The target is a cytochrome c from Hyphomonadaceae, and the sequence shown may be one domain of the protein. The binder is a helical minibinder of 75 residues.

Target sequence: MRHALKLTGLAVATAAIVGACTHAGAPDEAAPVMTINEAMLNVFQPDFQNYGDTAFWAYDDNGELDGSLLTEEQWTLMGEGAVALRDTALLLAASKHFMVAAPGVDLGFEGNGFVPPEQVQANIDANPDGFRAMMEAFAAEADLAVTAVETRDAALLVAQSDNLYNTCKGCHMAFWYPGQR

Starting binder sequence: MPSKEYLLERKKEMLEIYEKSKKSAPEQKIEFFRKRIELFEQFLERFLKKNPNSKKILYILLKFLEFIFDFLFFF

Co-folded model of the target and the binder:
């Protein structure tokens, strides 16, 4: 090994996960740009959680909503998160084929009614139009959350936290935990 | 109707799930969960300090707690 084992503080460029390349004449079943698990880890979980957590700061000490309790930075970050939620859901919904996880990638959290990734994939493959429709519904709820931020509407902001949550729950009950909570 | 005692029991359940999950789940997911429990503790202290028996505030805190609890099952 002649070359240094030490990378000189060269910042690791954000190595984008290389998407599958399609060749001319290849089947239409090219790999999707983003797996469902990648969307969950990189966008849906962090941005949905941050949106919901931040929305609770709009309640005053008496439990009444007051949008002026949120800072401009909080409003901005919630709006950016809601845009990312919407746009990522639309990107997934436009896919011709859904992939839950790349080969060898584990979804995490074993137990508590979780099913293995192969079963989640099978559940989606058995009803891809239903999965797409739920992704479109989630995008529509996120778009209303964007509206709430653009208009500084605290009541709509909090309502959309509940609606996004219920859409997340509904999709997971249908495809991750059929017949369970 | 939620009570302070009910919320504290739900928090205890969340902490038990957190401790069990630390052993196996990705650290990123565990870190998000840990931060959410800490945030819930801040909301609990803030909102129940002034209005410990307000049913509206107890319901708001219950929604926040259920939001955290159910989200663990979304992975």
């Amino acid at each position: 090994m002649r070359h240094a084992l030490k990378l000189t503080g060269l910042a690791v460029a954000t190595a984008a996960i290389v998407g599958a390349c399609t060749h001319a004449g290849a089947p239409d079943e090219a790999a999707p740009v983003m797996t469902i698990n990648e969307a969950m880890l990189n966008v849906f979980q962090p941005d949905f959680q941050n949106y919901g957590d931040t929305a609770f700061w709009a309640y005053d000490d008496n439990g009444e909503l007051d949008g002026s309790l949120l800072t401009e930075e909080q409003w901005t970050l919630m709006g950016e998160g809601a845009v990312a939620l919407r746009d990522t859901a639309l990107l997934l919904a436009a896919s011709k084929h859904f992939m839950v996880a790349a080969p060898g990638v584990d979804l995490g959290f074993e137990g508590n009614g979780f099913v293995p990734p192969e079963q989640v994939q099978a559940n989606i493959d058995a009803n891809p139009d239903g999965f797409r429709a739920m992704m479109e519904a989630f995008a529509a709820e996120a778009d209303l959350a964007v509206t709430a931020v653009e208009t500084r509407d605290a009541a709509l902001l909090v309502a959309q936290s509940d609606n996004l949550y219920n859409t997340c729950k509904g999709c997971h009950m249908a495809f991750w935990y059929p017949g369970q909570r | 109707m939620p009570s302070k005692e009910y919320l504290l029991e739900r928090k205890k359940e969340m902490l038990e799930i957190y401790e069990k999950s630390k052993k196996s789940a990705p650290e990123q997911k565990i870190e998000f969960f840990r931060k959410r429990i800490e945030l819930f503790e801040q909301f609990l202290e803030r909102f129940l300090k002034k209005n410990p028996n307000s049913k509206k505030i107890l319901y708001i805190l219950l929604k926040f707690l259920e939001f955290i609890f159910d989200f663990l099952f979304f992975f």

The site centres on a target helix bearing F48, Q49, G52, D53, F56 and W57, followed by an acidic loop from Y59 to E64. Another helical stretch supplies D162, Y165, K169 and H172, with the loop around L107 nearby. All structures and binding effects described here are computational predictions, not laboratory measurements. Each variant is built on and compared with the current lead, initially the starting binder.

## Variant 1: K63Y/F73Y

The K63Y/F73Y variant shows essentially unchanged predicted binding. In binder helix 3, K63 forms a salt bridge with target D162, whereas Y63 lies against F56 and D162 and hydrogen-bonds to the D162 backbone. In the binder's tail, Y73 loses the hold F73 had on target F114 and Y177. Gains and losses may cancel, and neither substitution is kept.

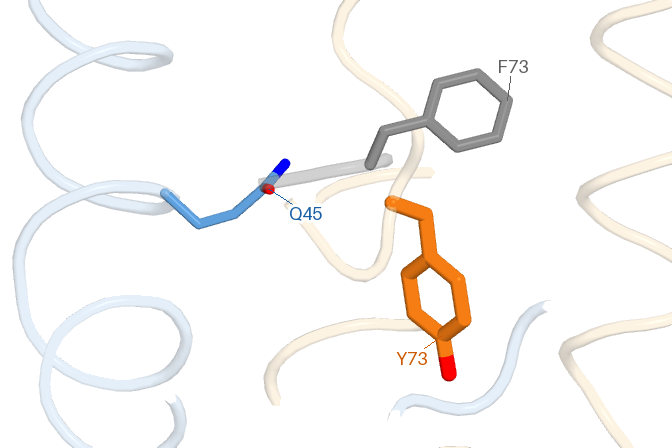
F73Y near target Q45, with the old binder laid onto the new pose, the old side chain in gray, the new one in orange and the target in blue. In every panel, a dashed line is a polar contact in that particular model; only those that persist from model to model count as bonds in the text.

## Variant 2: L39N

Predicted affinity after L39N stands far above that of the current lead. In binder helix 2, leucine rests against target D53 and W57. Asparagine keeps the W57 contact and adds a hydrogen bond to it, so the gain plausibly comes from a polar partner for the tryptophan, and perhaps from removing a hydrophobic group beside charged D53. Binder Q42 also settles against W57 as binder R46 leaves it. L39N is carried forward.

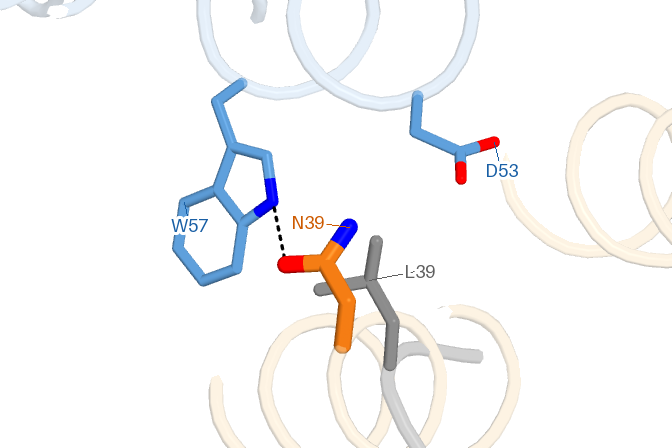
L39N with target D53 and W57.

## Variant 3: F73I

F73I is predicted to be about binding-neutral. The tail's backbone hydrogen bond to target Y177 disappears, and isoleucine only grazes F114 and Y177. Binder F74 also leaves target H172. These contacts seem to add little, and F73 stays.

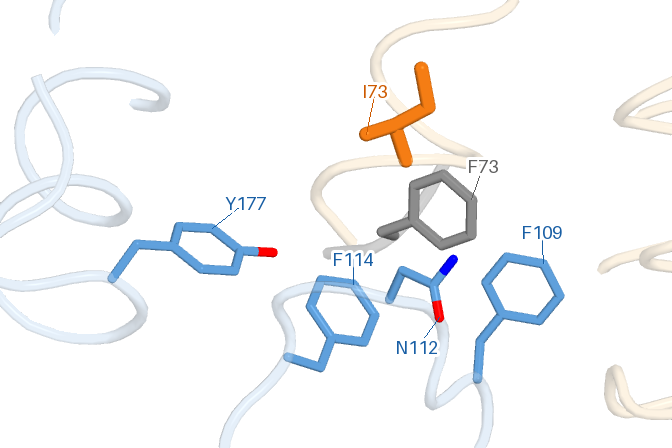
F73I with target F109, N112, F114 and Y177.

## Variant 4: F43L

Against the target, the F43L variant is modelled to perform on par with the current lead. Both side chains reach from helix 2 to target F56 and W57, suggesting that this aromatic patch accepts a hydrophobic partner without a ring. F43 is retained.

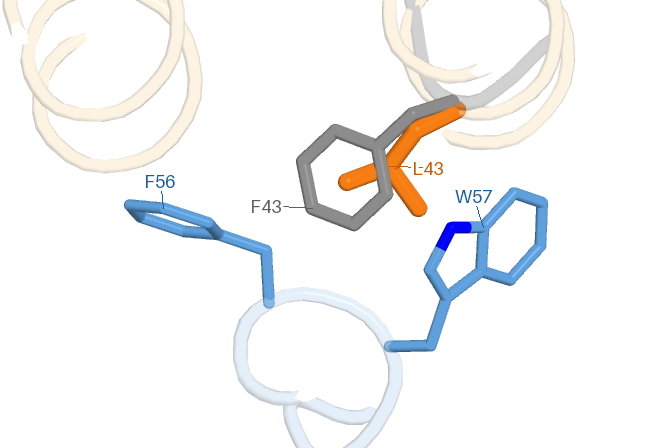
F43L with target F56 and W57.

## Variant 5: N39T

Computed binding after N39T is worse than that of the current lead. Threonine loses both the hydrogen bond and the packing with target W57, and only brushes D53. Polarity alone appears insufficient: the short, branched side chain probably cannot reach where the asparagine amide does. N39 stays.

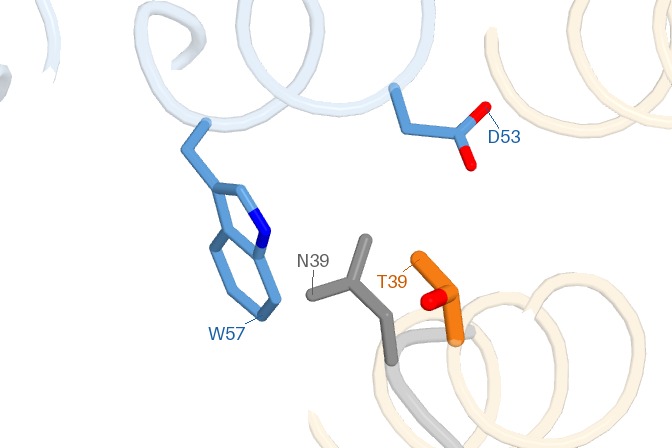
N39T with target D53 and W57.

## Variant 6: K29R

The K29R variant shows reduced predicted binding. Early in helix 2, lysine touches target L41 and hydrogen-bonds to the L107 backbone. Arginine keeps L41 but trades that bond for contact with target Q45, while binder A25 leaves target F109 and binder F73 loses its bond to target Y177. Since charge is conserved, side-chain shape is the likelier cause. K29 is retained.

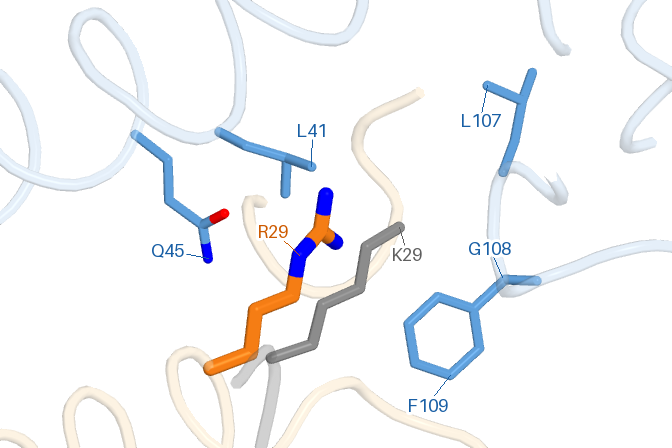
K29R with target L41, Q45, L107, G108 and F109.

## Variant 7: R36Q/F67I

Expected affinity after R36Q/F67I stands below that of the current lead. In helix 2, glutamine replaces the salt bridge to target D53 with a neutral hydrogen bond. In helix 3, F67 spans target F48, G52, D53, F56 and Y165, whereas isoleucine reaches only Y165. Lost charge pairing, lost packing or their combination could be responsible, and neither substitution is kept.

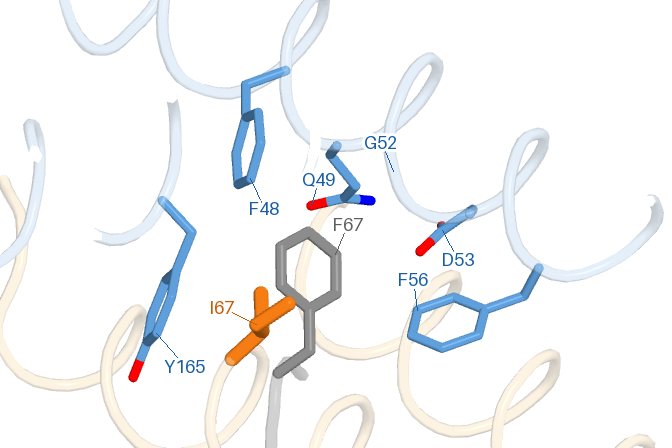
F67I with target F48, Q49, G52, D53, F56 and Y165.

## Variant 8: F32W/F64Y

F32W/F64Y is a predicted loss for binding. In helix 2, W32 keeps target Q45 and adds P46. In helix 3, Y64 stays against target D53 and F56 and adds a hydrogen bond to D53, although binder F67 loses touch with that aspartate. These mostly favorable-looking contacts do not explain the loss, and the pair is dropped.

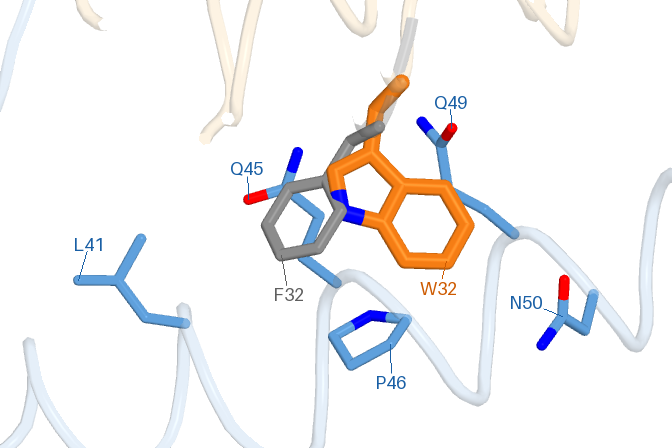
F32W with target L41, Q45, P46, Q49 and N50.

## Variant 9: I30W/F64N

The I30W/F64N variant is computed to perform worse against the target than the current lead. In helix 2, I30 leans on target F109, but tryptophan finds no lasting contact. Binder N64 keeps target F56 and gives up D53, as does binder F67. Either loss of packing could matter, and the current lead is unchanged.

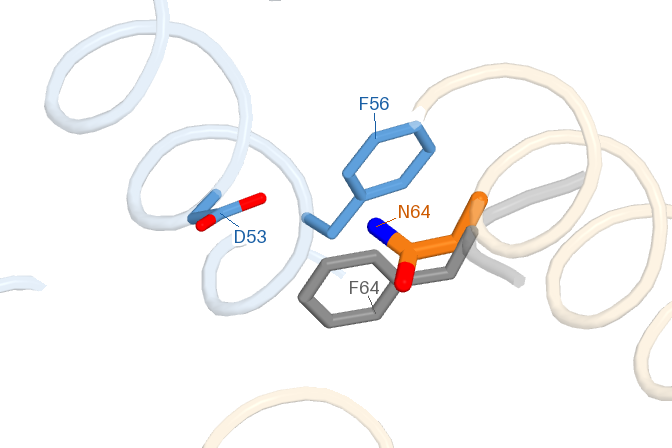
F64N with target D53 and F56.

## Variant 10: Q28I

Modelled binding after Q28I is on par with that of the current lead. Glutamine and isoleucine both merely skim target L41, which suggests a peripheral position on helix 2. Small shifts elsewhere, including a hydrogen bond from binder N39 to the target D53 backbone, bring no net benefit. Q28 stays.

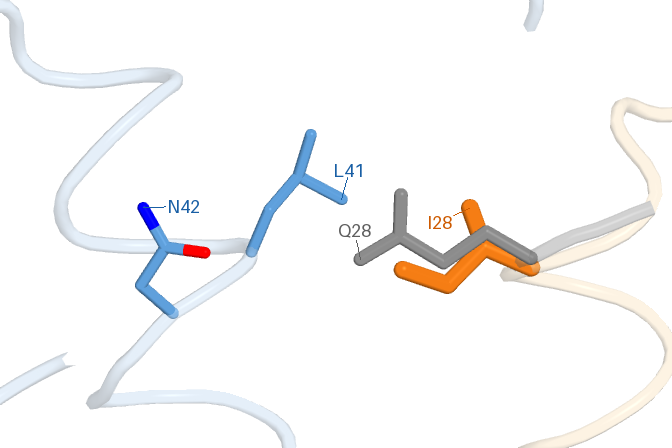
Q28I with target L41 and N42.

## Variant 11: I30Y

The I30Y variant shows reduced computed binding. Tyrosine loses the isoleucine's contact with target F109 and finds no stable replacement, just as tryptophan did. With the substitution now isolated, a large aromatic side chain appears poorly suited to this position. I30 is retained.

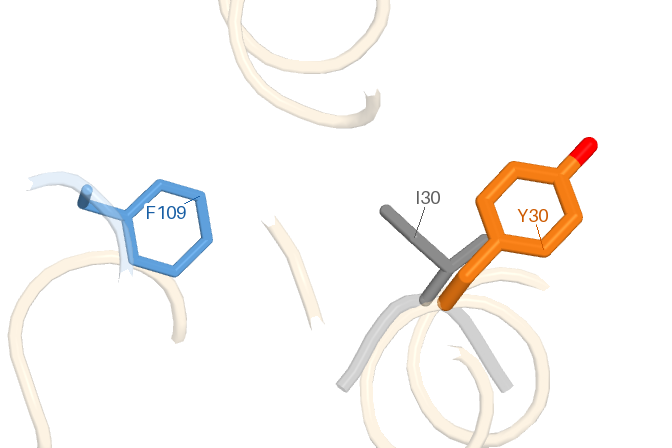
I30Y with target F109.

## Variant 12: F32L/F47M

Predicted affinity after F32L/F47M stands above that of the current lead. Binder L32 gives up the contact with target Q45. At the far end of helix 2, M47 keeps target D60 and D61 but releases Y59. Binder R46 and K50 lose their salt bridges to target D61, with R46 returning to W57 and K50 hydrogen-bonding to N62, while binder F71 gains target K169.

The less bulky side chains may let the helix seat more comfortably, but the contacts give no clear explanation and neither substitution can be credited alone. Both are carried forward alongside L39N.

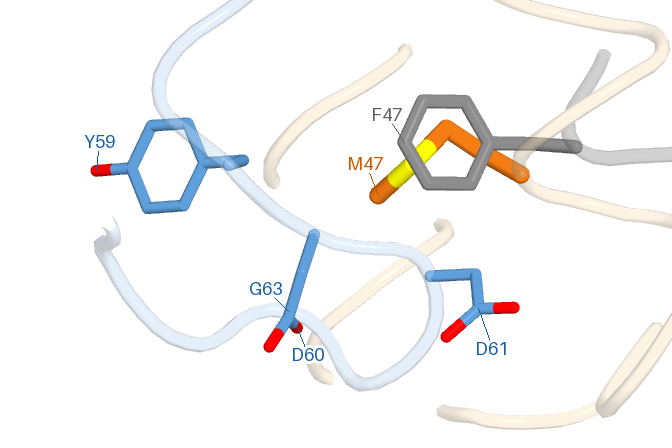
F47M with target Y59, D60, D61 and G63.

## Variant 13: I57Q/F67S

I57Q/F67S is computed to be roughly binding-neutral. In helix 3, position 57 moves from target N62 to D61, where glutamine hydrogen-bonds to the backbone. Binder S67 abandons the target patch from F48 to F56 and touches only Y165. New contacts, including a restored bond from binder K29 to target L107, may compensate, or the ring may matter less than its footprint suggests. Neither substitution is kept.

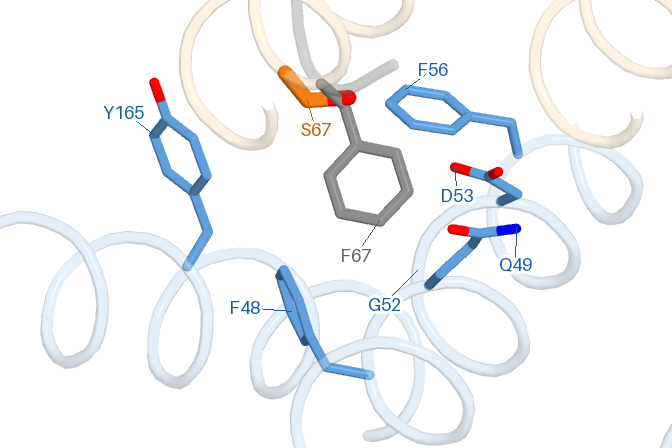
F67S with target F48, Q49, G52, D53, F56 and Y165.

## Variant 14: F43L/F74W

Against the target, the F43L/F74W variant is expected to perform about as well as the current lead. Binder L43 again covers target F56 and W57. In the tail, W74 keeps target H172 and exchanges Y177 for C168 and K169, while binder M47 slips off the acidic loop. The pair brings no evident advantage and is set aside.

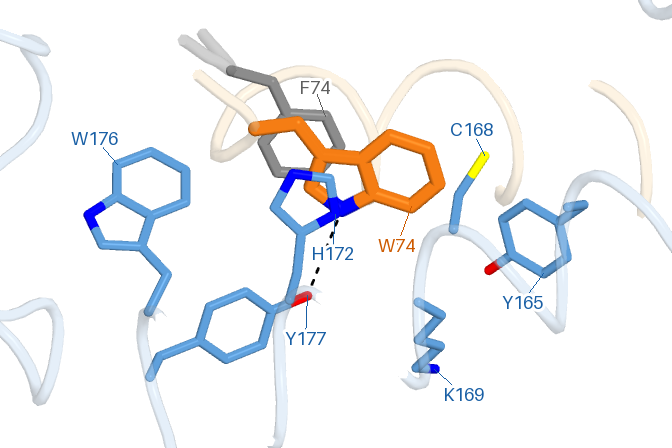
F74W with target Y165, C168, K169, H172, W176 and Y177.

## Variant 15: F73K

Predicted binding after F73K is on par with that of the current lead. By this stage binder F73 has no persistent target contact. K73 hydrogen-bonds to target Y177 through its backbone, which needs no particular side chain and fits the tolerance already seen here. F73 stays.

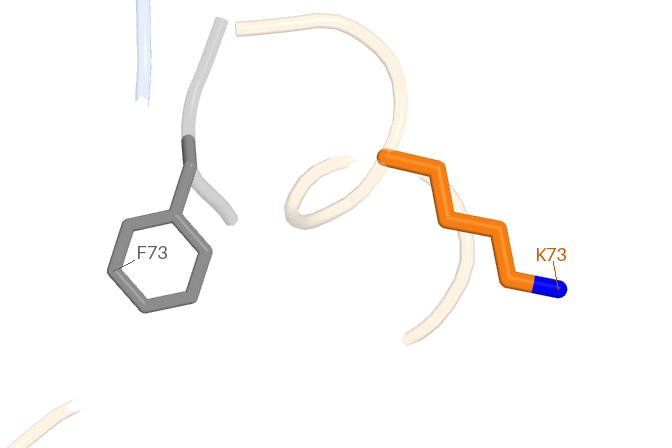
F73K with the old binder laid onto the new pose and no target residue close enough to draw.

## Variant 16: R36Q/F75Q

The R36Q/F75Q variant shows little change in modelled binding. Binder Q36 again turns the salt bridge with target D53 into a hydrogen bond. At the binder's C-terminus, Q75 keeps target L107 and W176, exchanges N37 and M40 for F114, and hydrogen-bonds to Y177 and, through its backbone, to H172. These polar contacts may offset a cost at position 36, or that cost may be small. Neither substitution is adopted.

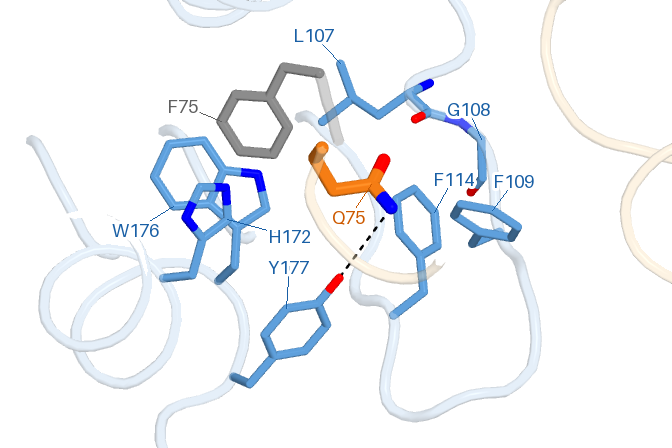
F75Q with target L107, F114, H172, W176 and Y177.

## Variant 17: Q42W

Computed affinity after Q42W stands level with that of the current lead. Both side chains lie against target W57 from helix 2, so the larger ring finds no new partner, and binder F75 loses contact with target W176. Q42 is retained.

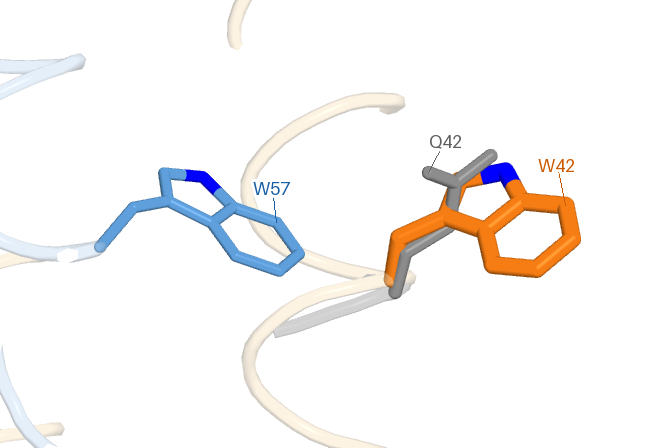
Q42W with target W57.

## The final design and what the target favors

The best design is L39N/F32L/F47M, with a confidently modelled interface and predicted binding far better than that of the starting binder.

Final binder sequence: MPSKEYLLERKKEMLEIYEKSKKSAPEQKIELFRKRIENFEQFLERMLKKNPNSKKILYILLKFLEFIFDFLFFF

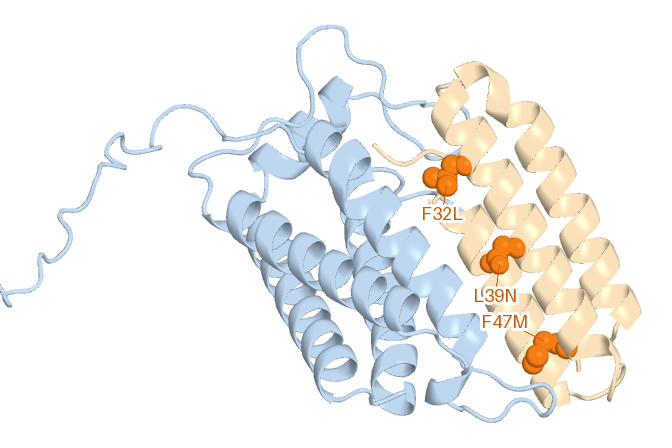
The final complex, with the target in pale blue, the binder in pale orange and the side chains that differ from the start as orange spheres.

The predictions favor a binder that covers target F56 and W57 with hydrophobic side chains while placing polar groups precisely around them. The clearest preference is asparagine at binder position 39, which hydrogen-bonds to W57 where leucine and threonine do not. Binder position 43 takes phenylalanine or leucine, and binder I60, F64, F67 and F71 extend the packing along helix 3. Binder R36, K56 and K63 pair with target D53, E64 and D162 respectively, although R36, K63 and F67 can each be replaced in certain combinations.

Leucine at binder position 32 and methionine at 47 are favored as a pair, while positions 28, 42 and 73 tolerate the substitutions tried without benefit. The predictions argue for keeping binder K29 and I30, even though neither is among the final model's steady contacts, and for avoiding arginine at 29, large aromatics at 30 and threonine at 39. They also disfavor R36Q/F67I and both pairs that replace F64, so phenylalanine is the safer choice at 64, though that position is never changed alone.